# Reading a nanobody interface on aspartate 1-decarboxylase

Let's begin with the starting design, a 123-residue nanobody that lies across a patch of loops and a neighbouring helix on bacterial aspartate 1-decarboxylase.

Here is the target: MLFQILKSKIHRALVTDANVDYEGSVTLDLDLMEAAGLMTHEMVHIWDVTTGDRLYTYVMLPAPRGSGTVCINGSAAHRIKKGHIVILTSFVNLTLEEYKTHKAKKVLVDKNNKIVKVKEE

And here is the starting binder: QVQLVESGGGLVQAGGSLRLSCAASGRTSSILIIAWFRQAPGKEREFVAAVDWLGILWYADSVKGRFTISRDNAKNTVFLQMNSLKPEDTAVYYCAAQVPLGGYIGPNVKDYWGQGTQVTVSS

The predicted pose of the binder on its target:
């Protein structure tokens, strides 16, 4: 039996741009991807703290390291706008045995999406 | 392997312009992103601008409207046009390439760095 367990989250990131006309996805600073263990094309959930909206999409090819980029592309940009605060989460399917040693990564960022701390819990 | 060589730095008066060049050689077809960073004395290196393999452009807020990144037709040379220069733009400017390791991108990307070129803006 597999349980869907939190793998990582990026907590309260600032949306730096939102483009309705681009291919549906989210583009992230490579530093954020590495800290959260996110791969290109991996499914990610986006929880909009500003509006209460929730959706899921996939991670696009990285933005430049240190850019602070969190860019919402495609139809999600009708809901999630530049200047919104979001939580990005990812999940992994684990057996109960794997769960016993699993620690989720929680990435805390400042107002410029610079990583302040990475917790494993 | 990727090698990067910066050129075009120098001394310029505030309000002036400079054009930096980044020439890439080696396995350049593997480059995902070519970016400019800068580092002033006593400060952390900071992102300035980038272009990716699809031609998408990225700018730090501090340089938007003043700096323009571009790439030549062969995609082996990236330029940074710096206009309306300010004393706070004084730094060593570095070119960097983000290159995927193995068969997938992120978290496995390696950066290659040039040696840097000095830009000094006098008041």
């Amino acid at each position: 039996m597999l349980f869907q367990i939190l793998k990582s989250k990026i907590h309260r990131a600032l949306v730096t741009d939102a483009n309705v006309d681009y291919e549906g996805s989210v583009t992230l600073d490579l530093d954020l991807m590495e800290a959260a263990g996110l791969m290109t094309h991996e499914m990610v959930h986006i929880w909009d703290v500003t509006t209460g909206d929730r959706l899921y999409t996939y991670v696009m090819l990285p933005a430049p390291r240190g850019s602070g980029t969190v860019c919402i592309n495609g139809s999600a940009a009708h809901r999630i706008k530049k200047g919104h605060i979001v939580i990005l989460t990812s999940f992994v399917n684990l057996t109960l045995e794997e769960y016993k040693t699993h620690k989720a990564k929680k990435v805390l960022v400042d107002k410029n999406n610079k990583i302040v701390k990475v917790k494993e819990e | 392997q990727v090698q990067l060589v910066e050129s075009g730095g120098g001394l310029v008066q505030a309000g002036g312009s400079l054009r930096l060049s980044c020439a890439a050689s080696g396995r350049t077809s593997s480059i995902l992103i070519i970016a400019w960073f800068r580092q002033a004395p006593g400060k952390e290196r900071e992102f300035v601008a980038a272009v990716d393999w699809l031609g998408i452009l990225w700018y730090a807020d501090s340089v938007k409207g003043r700096f323009t990144i571009s790439r030549d037709n062969a995609k082996n040379t990236v330029f940074l046009q710096m206009n309306s220069l300010k004393p706070e733009d004084t730094a060593v400017y570095y070119c960097a390439a983000q290159v995927p390791l193995g068969g997938y991108i992120g978290p496995n990307v390696k950066d290659y760095w040039g040696q840097g070129t000095q830009v000094t803006v006098s008041s």

Numbering runs sequentially along each chain, with no antibody scheme. Every structure and outcome here is a computed prediction, and none has been tested in the laboratory.

The binder gathers around the target loop running from Leu61 to Thr69. From CDR1, Leu32 meets Pro62 and Ile33 meets Pro64. CDR2 brings Ala50, Trp53 and Trp58 against the same loop, and framework residues Phe37 and Phe47 join them. In CDR3, Gln98 and Val109 reach the target's helical Leu30, while Ile105 and Pro107 touch nearby surface. Two salt bridges link binder Glu44 to target Lys114 and binder Asp111 to target Arg65.

A script chooses the mutations. We compare each variant with the best design so far, which we call the reference.

## 1. p.Trp58Phe/p.Ile105Val

We first shrink two binder side chains. Trp58 in CDR2 rests against target Ala63, Pro64 and Thr69, and Ile105 in CDR3 against Leu61 and Pro62. The model output for this pair is essentially unaltered binding, so the reference stays.

Phe58 gives up Thr69 and Val105 gives up Leu61. Both keep their proline contacts, which may be the ones that matter more.

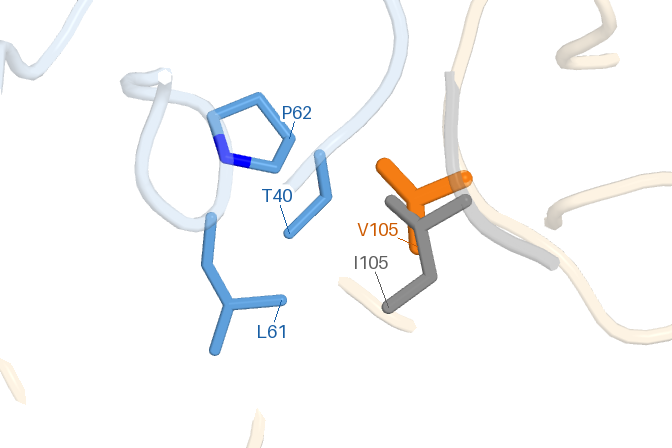
Binder mutation p.Ile105Val beside target Thr40, Leu61 and Pro62, with the old side chain gray, the new one orange and target residues blue. Only one of the repeated predictions is pictured each time, with dashes for its possible hydrogen bonds; the discussion ignores those that don't recur across predictions.

## 2. p.Leu32Val/p.Gln98Glu

Binder Leu32 touches target Pro62. Gln98, in CDR3, lies against Leu30 and hydrogen-bonds to the backbone of Arg65. Changing both leaves the predicted hold on the target far looser, and we keep neither.

The model cannot place this binder reliably. A charge beside greasy Leu30 could be costly, as could the shorter reach of valine, and we cannot separate the two.

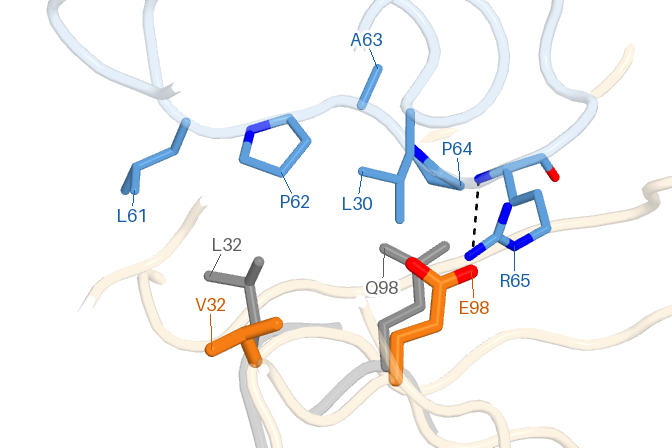
Mutations p.Leu32Val/p.Gln98Glu with target Leu30 and the loop from Leu61 to Arg65.

## 3. p.Asp52Asn

Now an acid becomes an amide at Asp52, a CDR2 residue with no stable target contact. In this variant, predicted recognition of the target is better, and it becomes the reference.

Asn52 makes no lasting contact either. Elsewhere, binder Leu32 loses target Pro62 and binder Pro107 loses Glu34, so the contacts do not explain the gain.

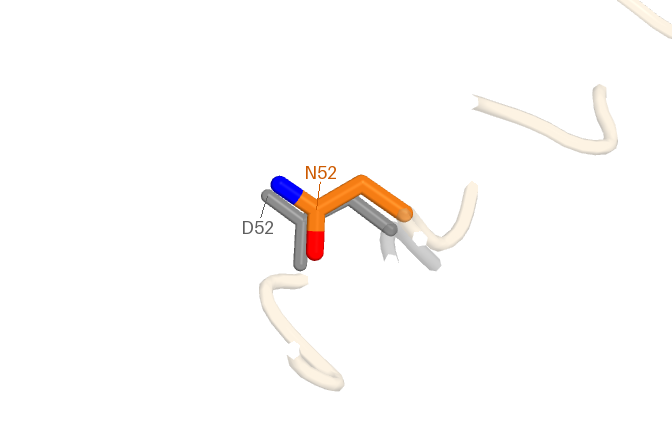
Mutation p.Asp52Asn, with no target residue near enough to draw.

## 4. p.Gly106Arg

Gly106 in CDR3 just brushes target Leu30, Met33, Glu34, Leu38 and Met39. The bottom line on arginine here is poorer predicted binding, and glycine stays.

Arg106 finds no consistent partner. Meanwhile, binder Gln98 loses both Leu30 and its hydrogen bond to Arg65, and Ile105 loses Pro62. Perhaps the loop needs glycine's small size or backbone freedom to sit close.

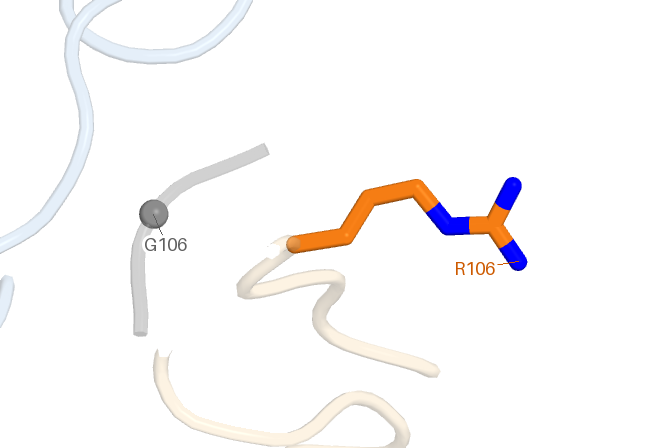
Mutation p.Gly106Arg, with the earlier binder superposed on the new pose and no target residue within drawing range.

## 5. p.Pro107Arg

Move one residue along, to Pro107, which touches target Met39. Within the binder, this change does not appreciably alter predicted affinity, and we keep the reference.

Arg107 still meets Met39. Since such different side chains serve about equally, this position seems permissive.

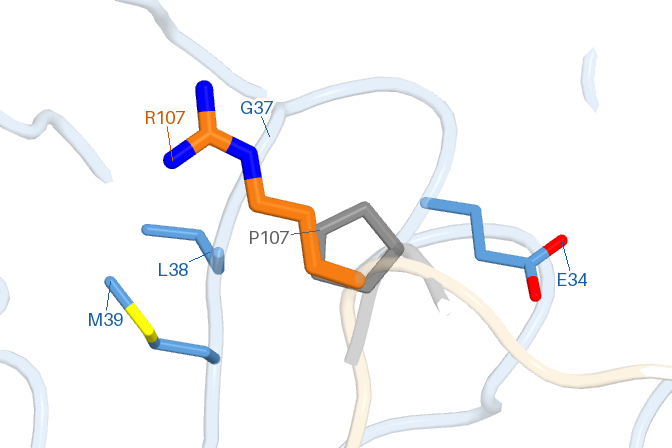
Mutation p.Pro107Arg near target Glu34, Gly37, Leu38 and Met39.

## 6. p.Gln98Leu/p.Pro107Ala

Recall that binder Gln98 touches target Leu30 and bonds to the Arg65 backbone, while Pro107 touches Met39. The model output for this double mutation is improved binding, and both changes enter the reference.

Leu98 keeps Leu30 and gives up the hydrogen bond, while Ala107 has no regular contact. Leucine against leucine is a plausible hydrophobic match, but the credit belongs to the pair of mutations.

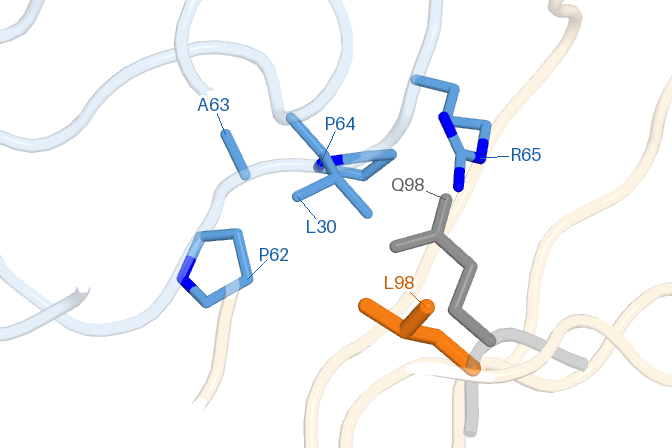
Mutation p.Gln98Leu with target Leu30 and Pro62 through Arg65.

## 7. p.Gly106Leu/p.Asp111Phe

Next come two larger, hydrophobic side chains in CDR3. Gly106 now only skims target Leu30, while Asp111 lies against Arg65 and forms a salt bridge with it. These mutations leave the modelled hold far looser, and both are dropped.

No dependable pose emerges. Phenylalanine cannot make the salt bridge, and leucine may crowd a spot where arginine also does poorly. Either could be responsible.

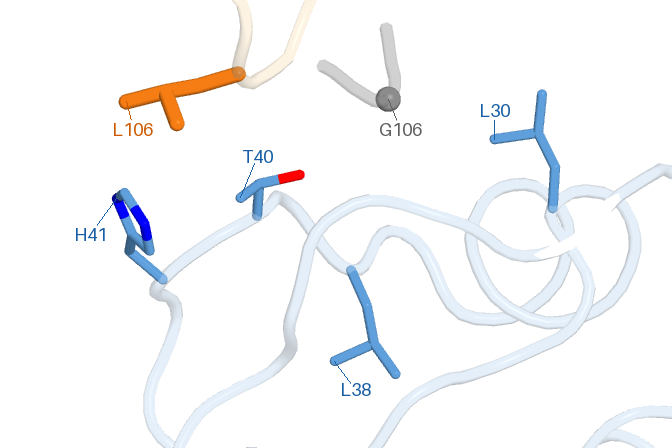
Mutation p.Gly106Leu, superposed on the earlier design's pose, with target Leu30, Leu38, Thr40 and His41.

## 8. p.Leu98Arg

We return to binder Leu98, which sits against target Leu30. With arginine in its place, predicted recognition is far poorer, so leucine stays.

The model has no trustworthy placement to inspect. A long, positive side chain probably suits neither hydrophobic Leu30 nor the like charge of the target's nearby Arg65.

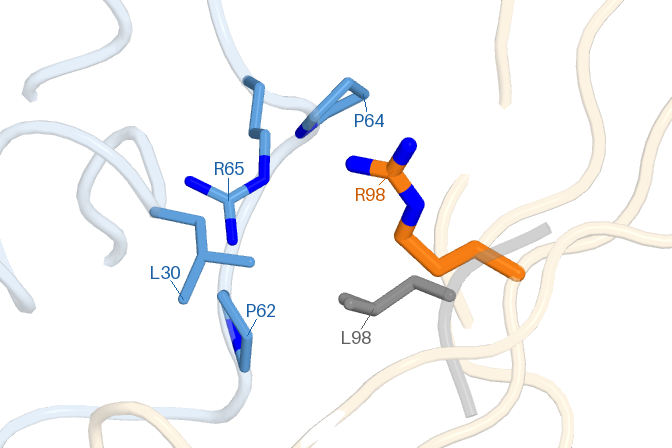
Mutation p.Leu98Arg with target Leu30, Pro62, Pro64 and Arg65.

## 9. p.Leu98Gly

What if we remove that side chain, the one touching target Leu30, altogether? The bottom line is much poorer predicted binding, and the reference stands.

Again the pose is uncertain. Glycine may leave a gap and loosen CDR3. Taken together, the variants here suggest a need for a medium-sized, uncharged side chain.

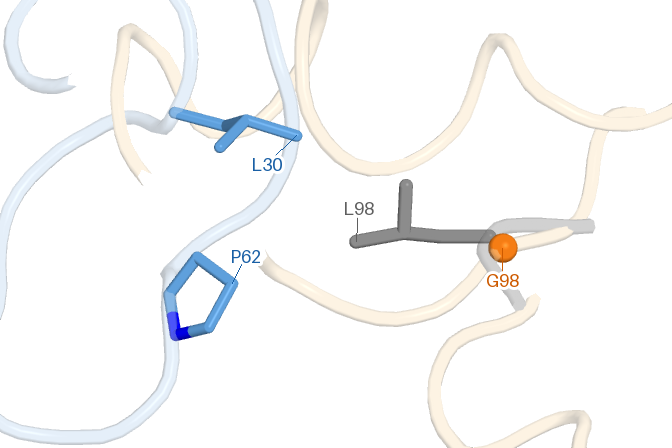
Mutation p.Leu98Gly, overlaid on the earlier design's pose, with target Leu30 and Pro62.

## 10. p.Trp53Asp

Back in CDR2, Trp53 leans on target Leu61, and we exchange its large ring for a small acid. This change increases the binder's predicted affinity, and we carry it forward.

Asp53 has no persistent target contact, so no new interaction accounts for the gain. The tryptophan may fit awkwardly at the edge of the site. Notice that a visible contact need not be a helpful one.

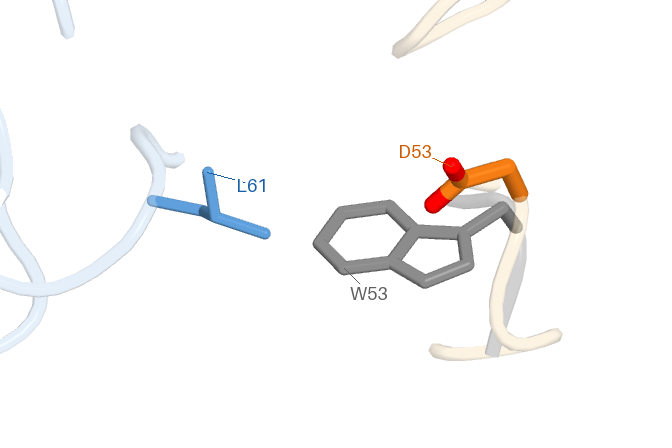
Mutation p.Trp53Asp beside target Leu61.

## 11. p.Tyr104Asn

Tyr104, in CDR3, only grazes target Thr40. For asparagine here, the model gives about the same binding, and the reference is unchanged.

Asn104 makes a similarly faint contact, with Met39. The aromatic ring apparently adds little.

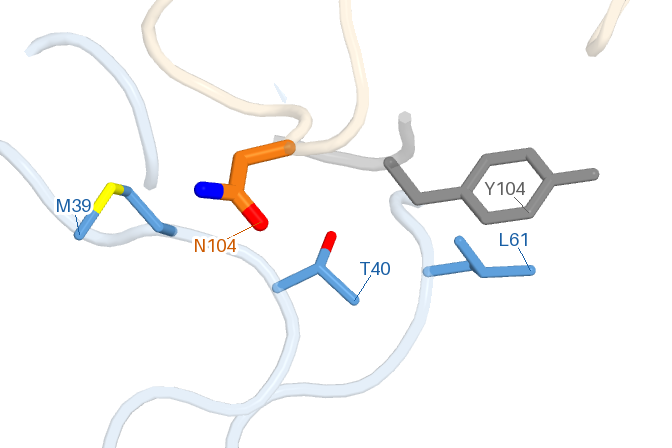
Mutation p.Tyr104Asn with target Met39, Thr40 and Leu61.

## 12. p.Tyr104Gln

We replace the same tyrosine, with its light touch on target Thr40, by the longer amide. That leaves the computed hold much as it is, so tyrosine remains.

Gln104 makes no sustained contact. With three side chains performing alike, this position looks peripheral.

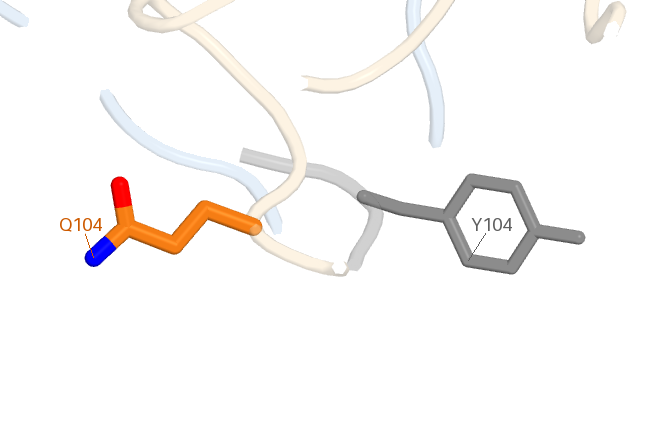
Mutation p.Tyr104Gln, with the earlier binder overlaid on the new pose and no target residue close enough to show.

## 13. p.Leu98Gln/p.Ile105Val

Here glutamine returns in place of Leu98, which touches target Leu30. Valine replaces Ile105, by now only in glancing contact with Thr40. Predicted recognition is poorer in this variant, and neither mutation is kept.

Gln98 meets Arg65 and bonds to its backbone, but misses Leu30. Val105 touches Pro62 and forms a backbone-to-backbone hydrogen bond with Thr40, while binder Ile33 loses Ala63. So extra hydrogen bonds do not guarantee a gain. Since Val105 is tolerated in our first variant, suspicion falls on losing Leu98, though this pair cannot prove it.

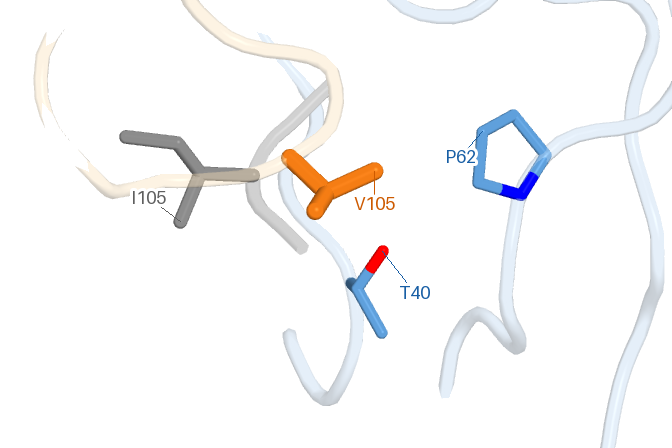
Mutation p.Ile105Val with target Thr40 and Pro62.

## 14. p.Trp58Met

Binder Trp58 covers target Ala63 and Pro64, and methionine offers a flexible hydrophobic chain in its place. The bottom line is far poorer predicted binding, so we keep tryptophan.

Met58 touches the same residues. Binder Ala35 and Phe37 pick up Pro64 and Leu54 picks up Leu61, while Phe47 loses Gly66. These shifts alone do not explain so large a drop. Phenylalanine is tolerated in our first variant, so a flat aromatic face, a good partner for proline, may be what counts.

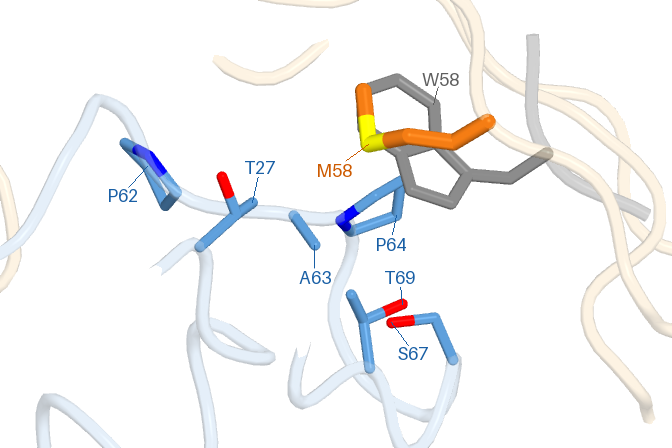
Mutation p.Trp58Met with target Thr27, Pro62, Ala63, Pro64, Ser67 and Thr69.

## 15. p.Asp111Trp

Binder Asp111 rests against target Arg65 and pairs with its charge. Changing it to tryptophan greatly decreases predicted affinity, and aspartate stays.

The model settles on no reliable pose. This time the mutation stands alone, and the likely causes are the lost salt bridge, the added bulk, or both.

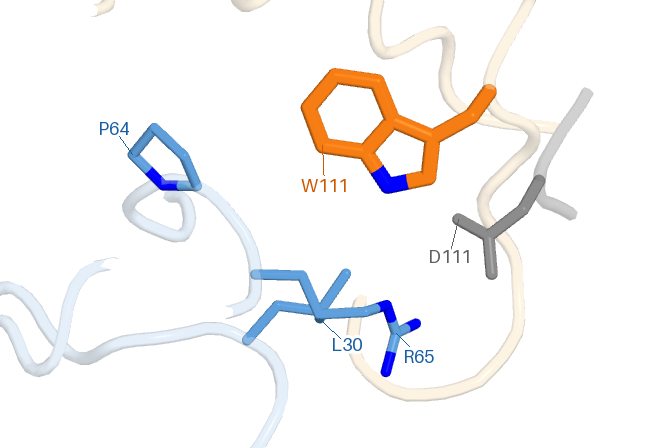
Mutation p.Asp111Trp with target Leu30, Pro64 and Arg65.

## What this target wants

The best design overall is the tenth variant, carrying p.Asp52Asn/p.Trp53Asp/p.Gln98Leu/p.Pro107Ala. Its predicted binding is far better than that of the starting design, and its interface is modelled with confidence.

Here is its sequence: QVQLVESGGGLVQAGGSLRLSCAASGRTSSILIIAWFRQAPGKEREFVAAVNDLGILWYADSVKGRFTISRDNAKNTVFLQMNSLKPEDTAVYYCAALVPLGGYIGANVKDYWGQGTQVTVSS

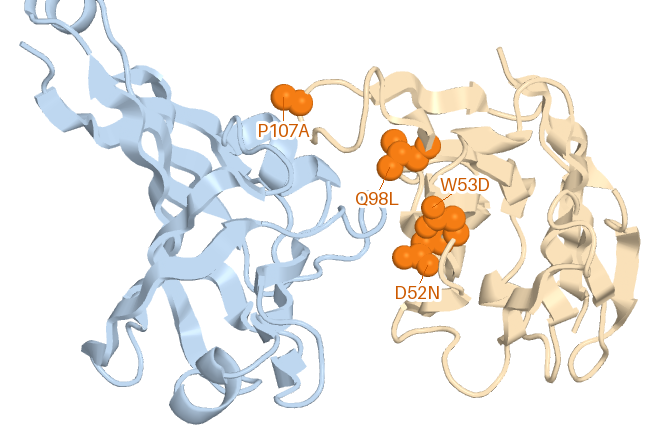
The whole final complex, with the target pale blue, the binder pale orange and side chains that differ from the start as orange spheres.

The predictions favor hydrophobic cover for the target's Pro62–Ala63–Pro64 stretch. Binder Leu32, Ile33, Phe47, Ala50 and Trp58 supply it, and position 58 appears to need an aromatic ring. Against target Leu30, they favor a medium-sized, uncharged residue at binder position 98, with leucine the best supported and Val109 alongside. They also favor keeping Asp111 opposite target Arg65. The salt bridge from binder Glu44 to target Lys114 persists too, although no variant tests it.

Away from that core, the predictions prefer asparagine to aspartate at binder position 52 and aspartate to tryptophan at 53, though neither makes a stable contact. Positions 104 and 107 seem to leave room for choice. What the predictions advise against is charge or a missing side chain at 98, bulk in place of Gly106, methionine at 58, and an aromatic ring in place of the acid at 111.